The target is a DUF192 domain-containing protein from Archaea.

Target sequence: MIQNKTKNKILTDESKLLSNPWEQSKGLMFSKKKGDYGLIFDFGKERQVSLHMFFVFYSIDVLFLDSNKKVVDMKQGFKPFTTYTAKKRVKYVLELPNKVISLTNTSLGDLISIK

Starting nanobody sequence: QVKLQESGGGLVQPGGSLRLSCASSVPLSSITAMGWYRQAPGKQRELVAGIDRSGKTMYADSVKGRFTISRDDAKNTVFLQMNSLTTEDTAVYYCNAITFRGGKYKNYWGQGTQVTVSS

Predicted structure:
């Protein structure tokens, strides 16, 4: 479960933590769209991160978190066949169903809980 | 550095078949995912089919049951068998490969091969 603690909203009920490089290299590639499902990338420390949407057929929302799990960057409606580079160094990336950011009113500075 | 060379495009009648090939300059085992995108005039490039290192495949809904992606690791080549072609399949077909090394991905494209379905 991924929760926005600041807004007291559930972002997703189902989630998967990707902490090893093998799983991180795959990400959402070759997956089907799932409602209420999030991927959690844990890089171990804050770093520069770039994402891609190749071999994915659907759009997603993305949250970028610092080491305190505070939202420091966001990408809403991240489309297939595009790339995005986070504007800040981050320890976590959350790949969420499309529209979750707007539906939960998630904003920069919000604190996220991952259980 | 990955170089990709497509071949097998051409002119074919509706209902016909073509087989595209994409030769890689590196072993396919060093590539995380490969596949085919296509771009028709005036349209955005779209994913057609992909195959990953484990052999898992994916297809656009518009081509399921008609197209088959496969790989031959000994020849460093990925194939796209295209059956039951229609005029809607007319496009430039691009081979794509993604590698993941040192925590970073890189994206490589071939030059494209034209497929024209016309009576």

All structures and outcomes described here are computed predictions, and none has been checked by experiment.

## Variant 1: positions 33 and 100

Each variant is built on and compared with the template, the best design so far, which is initially the starting nanobody (numbered sequentially). This one has glycine in place of Ala33 in CDR1 and leucine in place of Phe100 in CDR3. Ala33 rests against target Met29, Phe30 and Phe55, and Phe100 against target Ser25.

Computed binding goes down sharply, and no reliable pose emerges. Glycine may leave a hydrophobic gap and loosen the loop, though the swaps are not tested separately.

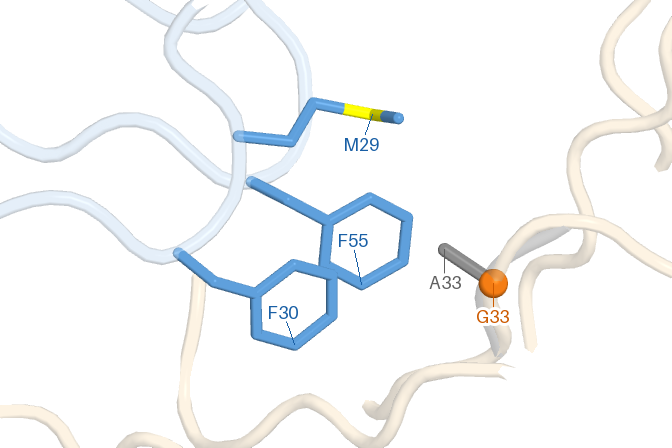
Glycine in place of Ala33, overlaid on the template's pose, with the old side chain gray, the new residue orange and target Met29, Phe30 and Phe55 blue. Here and below, any dashes link polar atoms that lie close in one sampled model; the discussion ignores those that don't recur across predictions.

## Variant 2: positions 100 and 105

Leucine in place of Phe100 comes with lysine in place of Tyr105, a CDR3 residue that lies against target His52. The variant is a poorer predicted binder, and its placement is uncertain. A positive charge may be unwelcome beside the histidine.

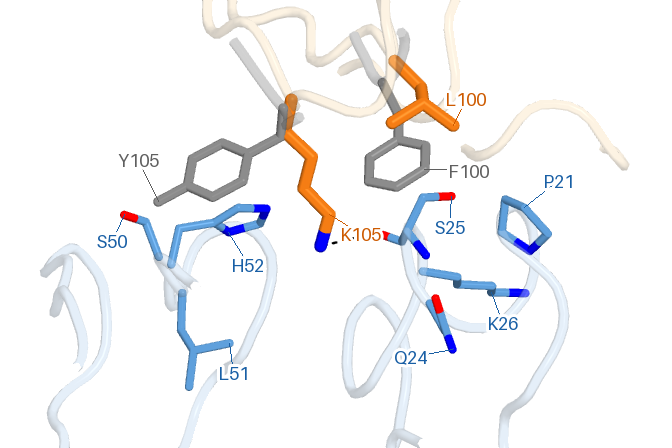
Lysine in place of Tyr105 and leucine in place of Phe100, near target Pro21, Ser25 and His52.

## Variant 3: positions 58 and 100

Leucine in place of Phe100 is now paired with leucine in place of Met58, a CDR2 residue touching target Phe30, Phe55 and Phe57. Computed binding is essentially unchanged, so the template stays. Both leucines keep their predecessors' contacts, while binder Asn96 loses touch with target Phe55. These sites appear to tolerate an exchange of hydrophobic side chains.

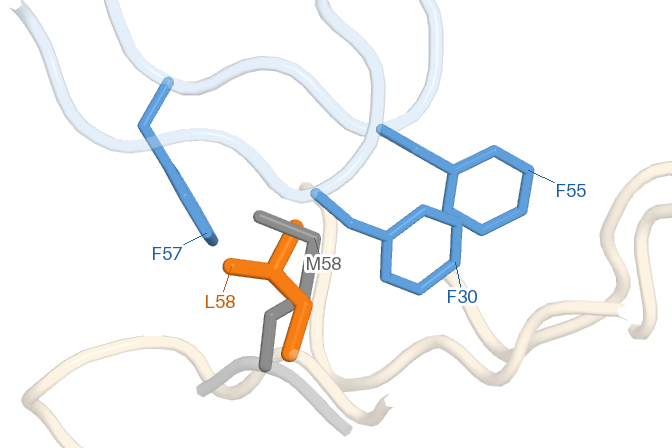
Leucine in place of Met58, with target Phe30, Phe55 and Phe57.

## Variant 4: positions 33 and 105

Valine in place of Ala33 enlarges the residue facing target Met29, Phe30 and Phe55, and tryptophan in place of Tyr105 enlarges the one at target His52. The modelled interaction gets weaker. There is no dependable pose to inspect, but either side chain could crowd its site.

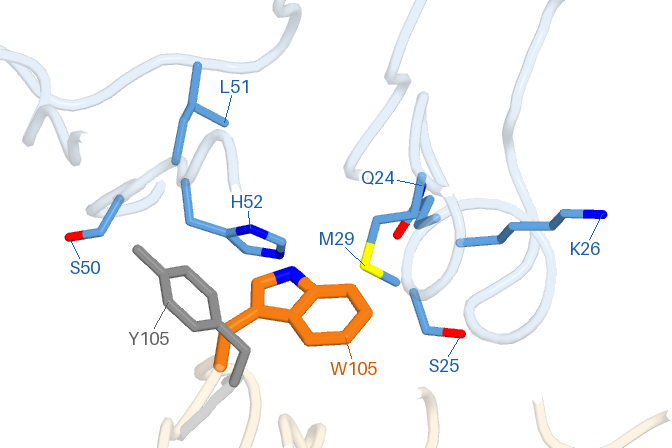
Tryptophan in place of Tyr105, overlaid on the template's pose near target Ser25 and His52.

## Variant 5: positions 58 and 96

The swaps are lysine in place of Met58 and valine in place of Asn96 in CDR3. Both original residues touch target Phe55. Together the swaps are predicted to destabilize the complex, whose arrangement becomes unclear. A plausible cost is burying lysine's charge among the target's phenylalanines.

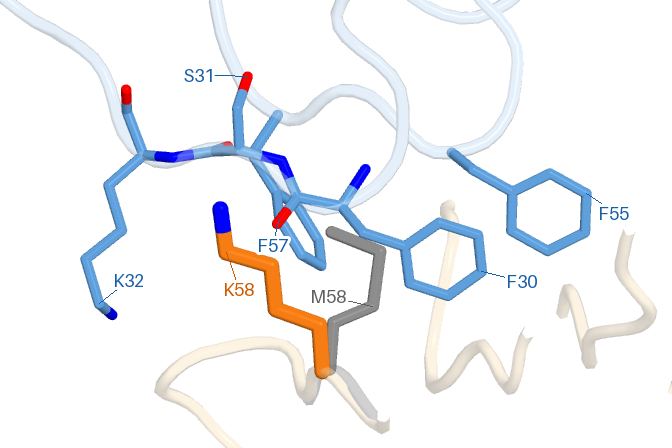
Lysine in place of Met58, overlaid on the template's pose near target Phe30, Lys32, Phe55 and Phe57.

## Variant 6: positions 58 and 101

Lysine in place of Met58, at the target's phenylalanine patch, is joined by glutamate in place of Arg101, a CDR3 residue with no lasting target contact. This is a much poorer predicted binder, without a settled pose. Lysine is again suspect, although the charge reversal at 101 could disturb the loop.

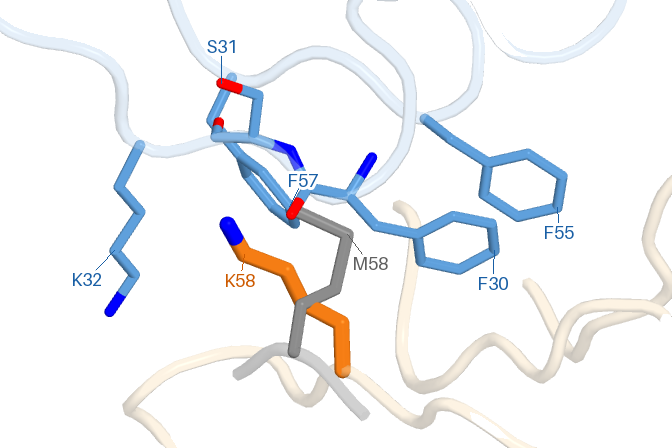
Lysine in place of Met58, beside target Phe30, Lys32, Phe55 and Phe57.

## Variant 7: positions 33 and 50

This variant has arginine in place of Ala33 and aspartate in place of Gly50 in CDR2. Ala33 sits against target Met29, Phe30 and Phe55, and Gly50 just grazes the same rings. The modelled interaction gets far weaker, and the nanobody cannot be placed reliably. Both swaps add bulk and charge where the interface is probably tight and nonpolar.

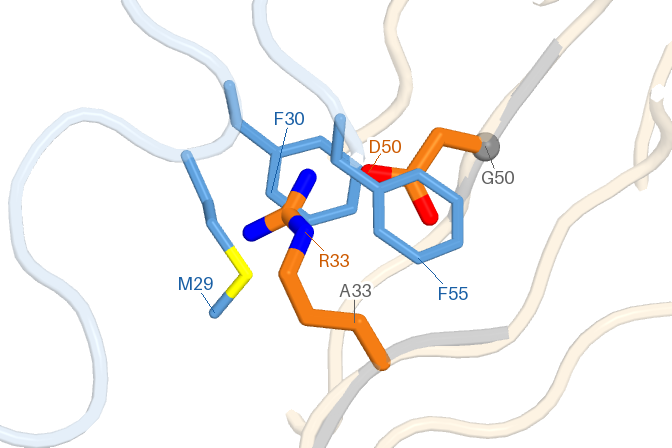
Arginine in place of Ala33 and aspartate in place of Gly50, overlaid on the template's pose with target Met29, Phe30 and Phe55.

## Variant 8: positions 32 and 96

Arginine goes in place of both Thr32, a CDR1 residue that brushes target Ser25 and Met29, and Asn96, which meets target Phe55. Computed binding goes down steeply. No trustworthy pose results, but a long, charged side chain at 96 likely suits the aromatic surface poorly.

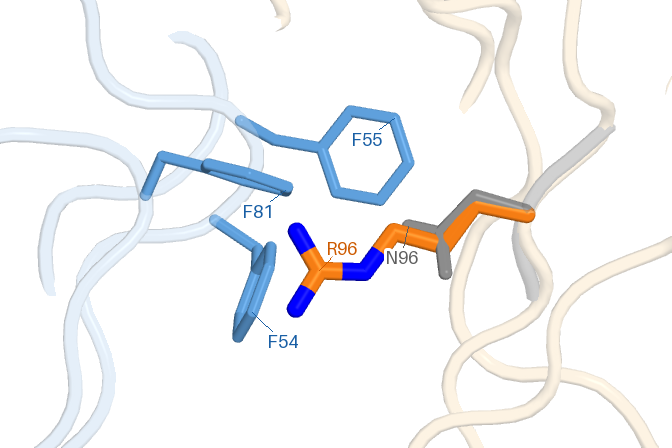
Arginine in place of Asn96, overlaid on the template's pose with target Phe54, Phe55 and Phe81.

## Variant 9: positions 53 and 107

Valine in place of Arg53 alters a CDR2 contact with target Trp22, and methionine in place of Asn107 alters a CDR3 contact with target Phe54. The modelled interaction holds about level, and the template is kept.

Met107 reaches target His52 as well as Phe54, but Val53 has no consistent partner and binder Asn96 slips off target Phe55. The gains and losses may cancel.

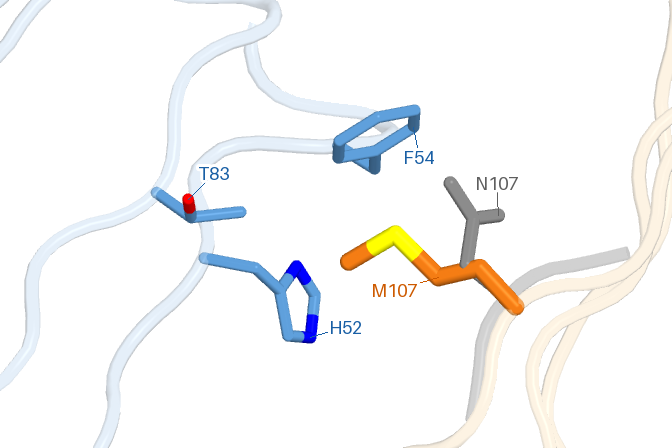
Methionine in place of Asn107, with target His52, Phe54 and Thr83.

## Variant 10: positions 52 and 56

CDR2 takes phenylalanine in place of Asp52 and threonine in place of Lys56. Both original residues lie against target Phe30, and Lys56 also hydrogen-bonds to its backbone. The pair is predicted to destabilize the complex severely, leaving the pose in doubt. Threonine may be too short to keep that bond, and the new ring may not fit.

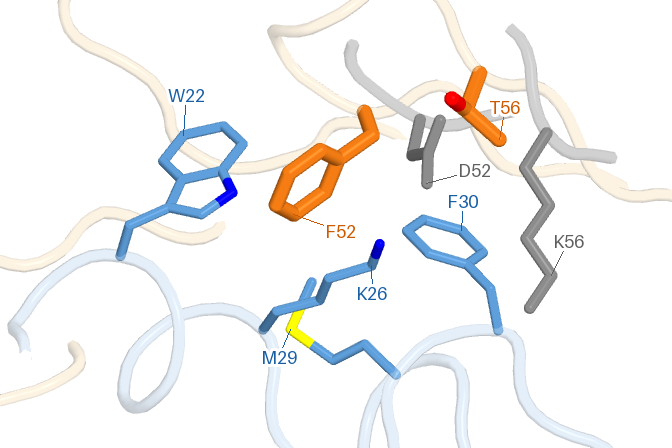
Phenylalanine in place of Asp52 and threonine in place of Lys56, near target Trp22, Lys26, Met29 and Phe30.

## Variant 11: positions 58 and 107

Lysine in place of Met58, facing target Phe30, Phe55 and Phe57, accompanies histidine in place of Asn107, facing target Phe54. Computed binding goes far down, with no clear pose. Lysine at 58 has now fared badly with three different partners, which suggests, without isolating it, that this patch disfavors charge.

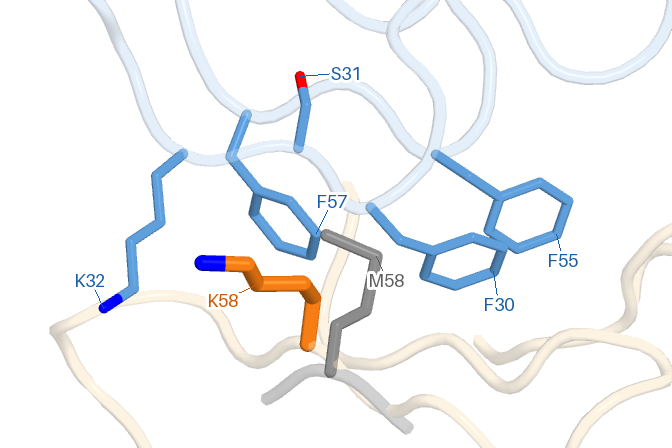
Lysine in place of Met58, shown with target Phe30, Lys32, Phe55 and Phe57.

## Variant 12: positions 33 and 105

Here phenylalanine in place of Ala33, next to target Met29, Phe30 and Phe55, comes with serine in place of Tyr105, next to target His52. The result is a far poorer predicted binder whose position is unresolved. A ring may simply be too big for alanine's niche, and serine may give up useful packing.

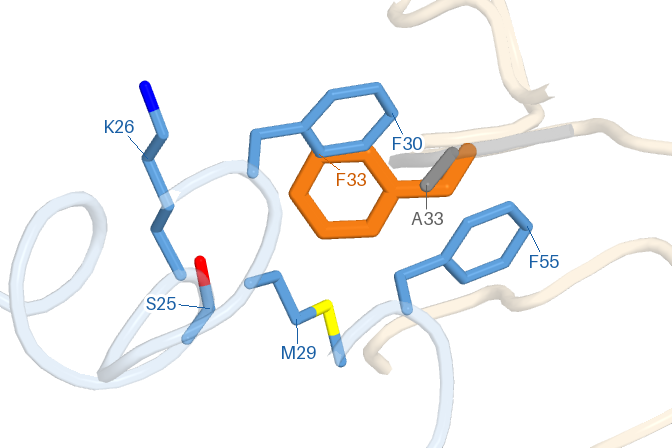
Phenylalanine in place of Ala33, among target Met29, Phe30 and Phe55.

## Variant 13: positions 52 and 105

Serine in place of Asp52 and leucine in place of Tyr105 change the residues touching target Phe30 and His52, respectively. The modelled interaction gets weaker. With the pose uncertain, contacts cannot explain why, though losing aspartate's charge or tyrosine's polar tip could matter.

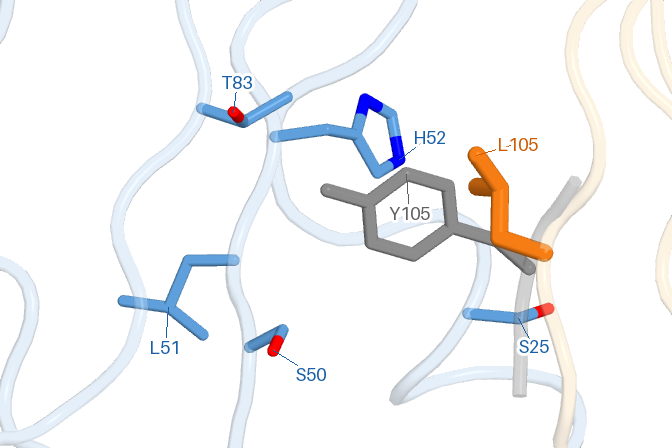
Leucine in place of Tyr105, near target Ser25, His52 and Thr83.

## Variant 14: positions 58 and 96

Leucine in place of Met58 is combined with methionine in place of Asn96. Met58 touches target Phe30, Phe55 and Phe57, while Asn96 touches only Phe55. The swaps are predicted to stabilize the complex, and both are carried into the new template.

Leu58 keeps the same partners, and Met96 reaches target Phe54 as well as Phe55. A flexible, nonpolar side chain probably fits these rings better than a polar amide. The level outcome with Leu58 in variant 3 points toward Met96, but no variant tests it alone.

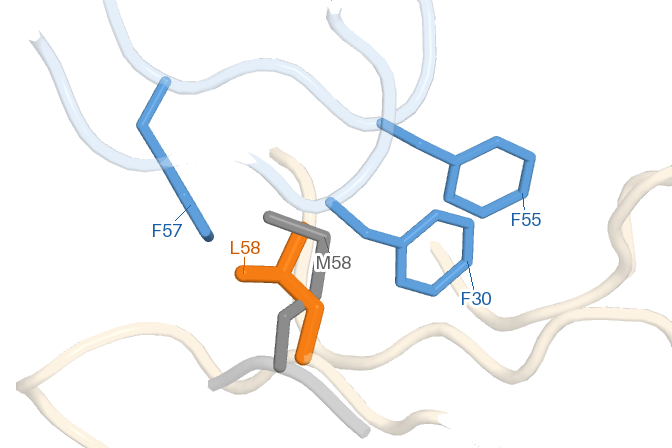
Leucine in place of Met58, beside target Phe30, Phe55 and Phe57.

## Variant 15: positions 100 and 105

The swaps are leucine in place of Phe100 and glutamate in place of Tyr105. In the current template, Phe100 touches target Pro21, Gln24 and Ser25, and Tyr105 touches target His52. Computed binding goes up, and this variant becomes the template.

Leu100 nestles against target Pro21, Trp22 and Ser25, while Glu105 hydrogen-bonds to target Ser25 and His52. Binder Thr32 also gains a hydrogen bond to target Ser25 and contacts with target Lys26 and Met29. The new polar network likely helps the loops settle onto the target's helix. Variant 2, on the earlier template, paired the same leucine with lysine, so the contrast hints that a hydrogen-bond acceptor suits position 105.

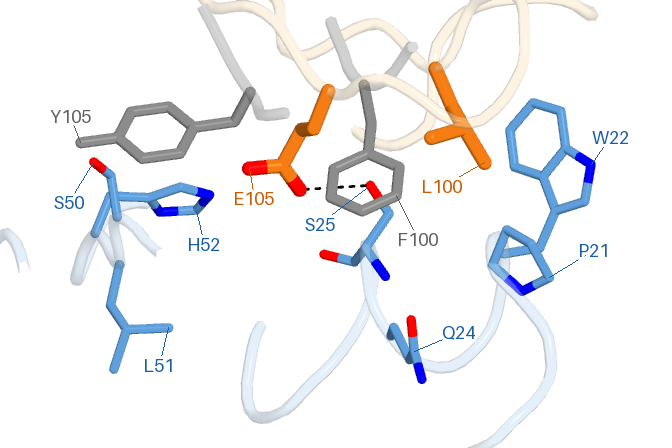
Glutamate in place of Tyr105 and leucine in place of Phe100, with target Pro21, Trp22, Ser25 and His52.

## Variant 16: positions 100 and 105

Tryptophan in place of Leu100 changes the residue against target Pro21, Trp22 and Ser25, and glutamine in place of Glu105 changes the one bonded to target Ser25 and His52. The modelled interaction gets much weaker.

Trp100 touches only target Ser25, and Gln105 keeps the bond to target His52 but loses the one to Ser25. Binder Thr32 loses its recent gains. The bulky ring may hold the helix away, and a neutral amide may anchor it less well than a carboxylate.

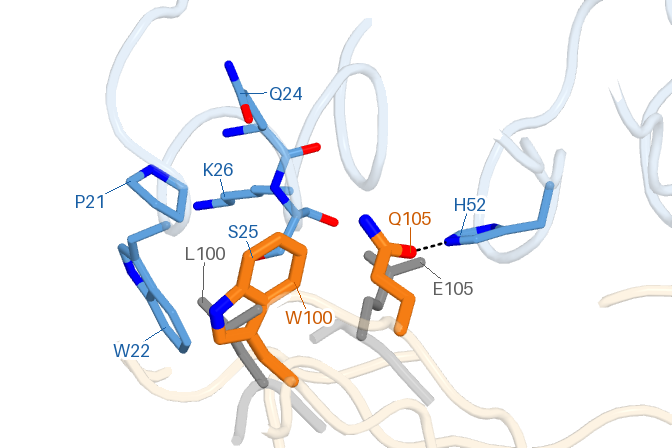
Tryptophan in place of Leu100 and glutamine in place of Glu105, with target Pro21, Trp22, Ser25 and His52.

## Variant 17: positions 53 and 98

This variant carries asparagine in place of Arg53, which leans on target Trp22, and valine in place of Ile98, a CDR3 residue against target Met29, Phe54 and Phe55. It is a poorer predicted binder.

Asn53 trades target Trp22 for a hydrogen bond to target Lys26. Val98 no longer reaches target Phe54, and binder Thr32 parts from target Met29. The new bond apparently does not repay the lost packing.

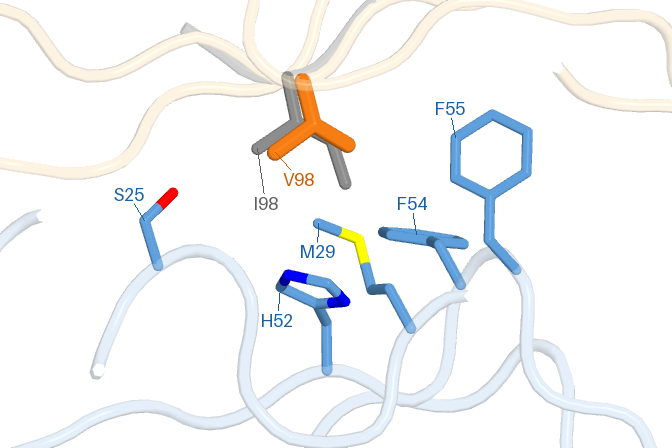
Valine in place of Ile98, with target Met29, Phe54 and Phe55.

## Variant 18: positions 53 and 100

Valine in place of Arg53 comes with isoleucine in place of Leu100. Both original residues touch target Trp22, and Leu100 also meets target Pro21 and Ser25. The combination is predicted to destabilize the complex greatly.

Val53 makes no persistent contact, Ile100 retains only target Ser25, and binder Thr32 loses its hold on target Ser25 and Lys26. Val53 was tolerated in variant 9, so isoleucine's branching near the backbone may be the problem, or Arg53 may matter more in this template.

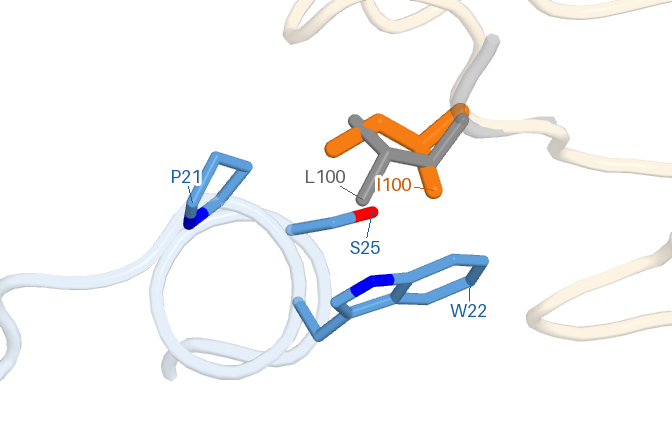
Isoleucine in place of Leu100, with target Pro21, Trp22 and Ser25.

## The final design

The best design overall is variant 15, which differs from the start by Leu58, Met96, Leu100 and Glu105. It is a far better predicted binder than the starting nanobody, although confidence in its modelled interface is only moderate.

Final sequence: QVKLQESGGGLVQPGGSLRLSCASSVPLSSITAMGWYRQAPGKQRELVAGIDRSGKTLYADSVKGRFTISRDDAKNTVFLQMNSLTTEDTAVYYCMAITLRGGKEKNYWGQGTQVTVSS

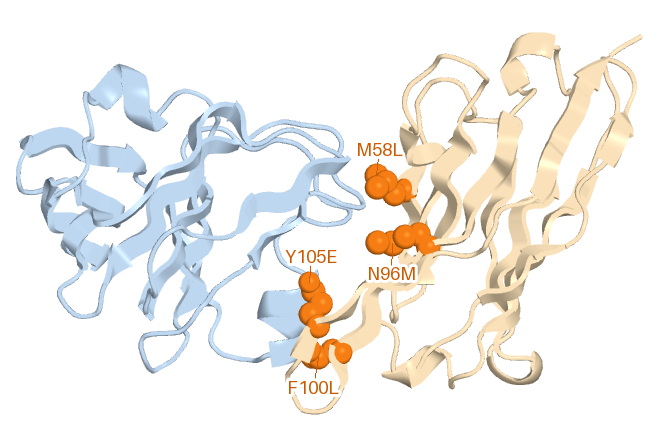
The whole final complex, with the target pale blue, the binder pale orange and the side chains that differ from the start as orange spheres.

## What this target wants from a binder

The predictions favor close-fitting, nonpolar side chains over target Met29, Phe30, Phe54, Phe55, Phe57 and Phe81. On the binder, that means a small alanine at 33, leucine or methionine at 58, methionine at 96 and isoleucine at 98. The unchanged framework residues Tyr37, Arg45, Leu47, Ala60 and Trp109 complete this surface, with Tyr37 also hydrogen-bonding to the backbone of target Phe55.

Around the target's helix, the predictions favor a mix of shape and polar pairing. Binder Leu100 and Arg53 cover target Trp22, binder Glu105 links target Ser25 and His52, and binder Thr32 also bonds to that serine. In the final model, binder Asp52 forms a salt bridge with target Lys26, and binder Lys56 bonds to the backbone of target Phe30.

The predictions disfavor charge at binder positions 33, 50, 58 and 96, every tested replacement of Ala33, tryptophan or isoleucine at 100, and shorter side chains at 56 or 98. Because all swaps come in pairs, these single-position preferences remain inferences.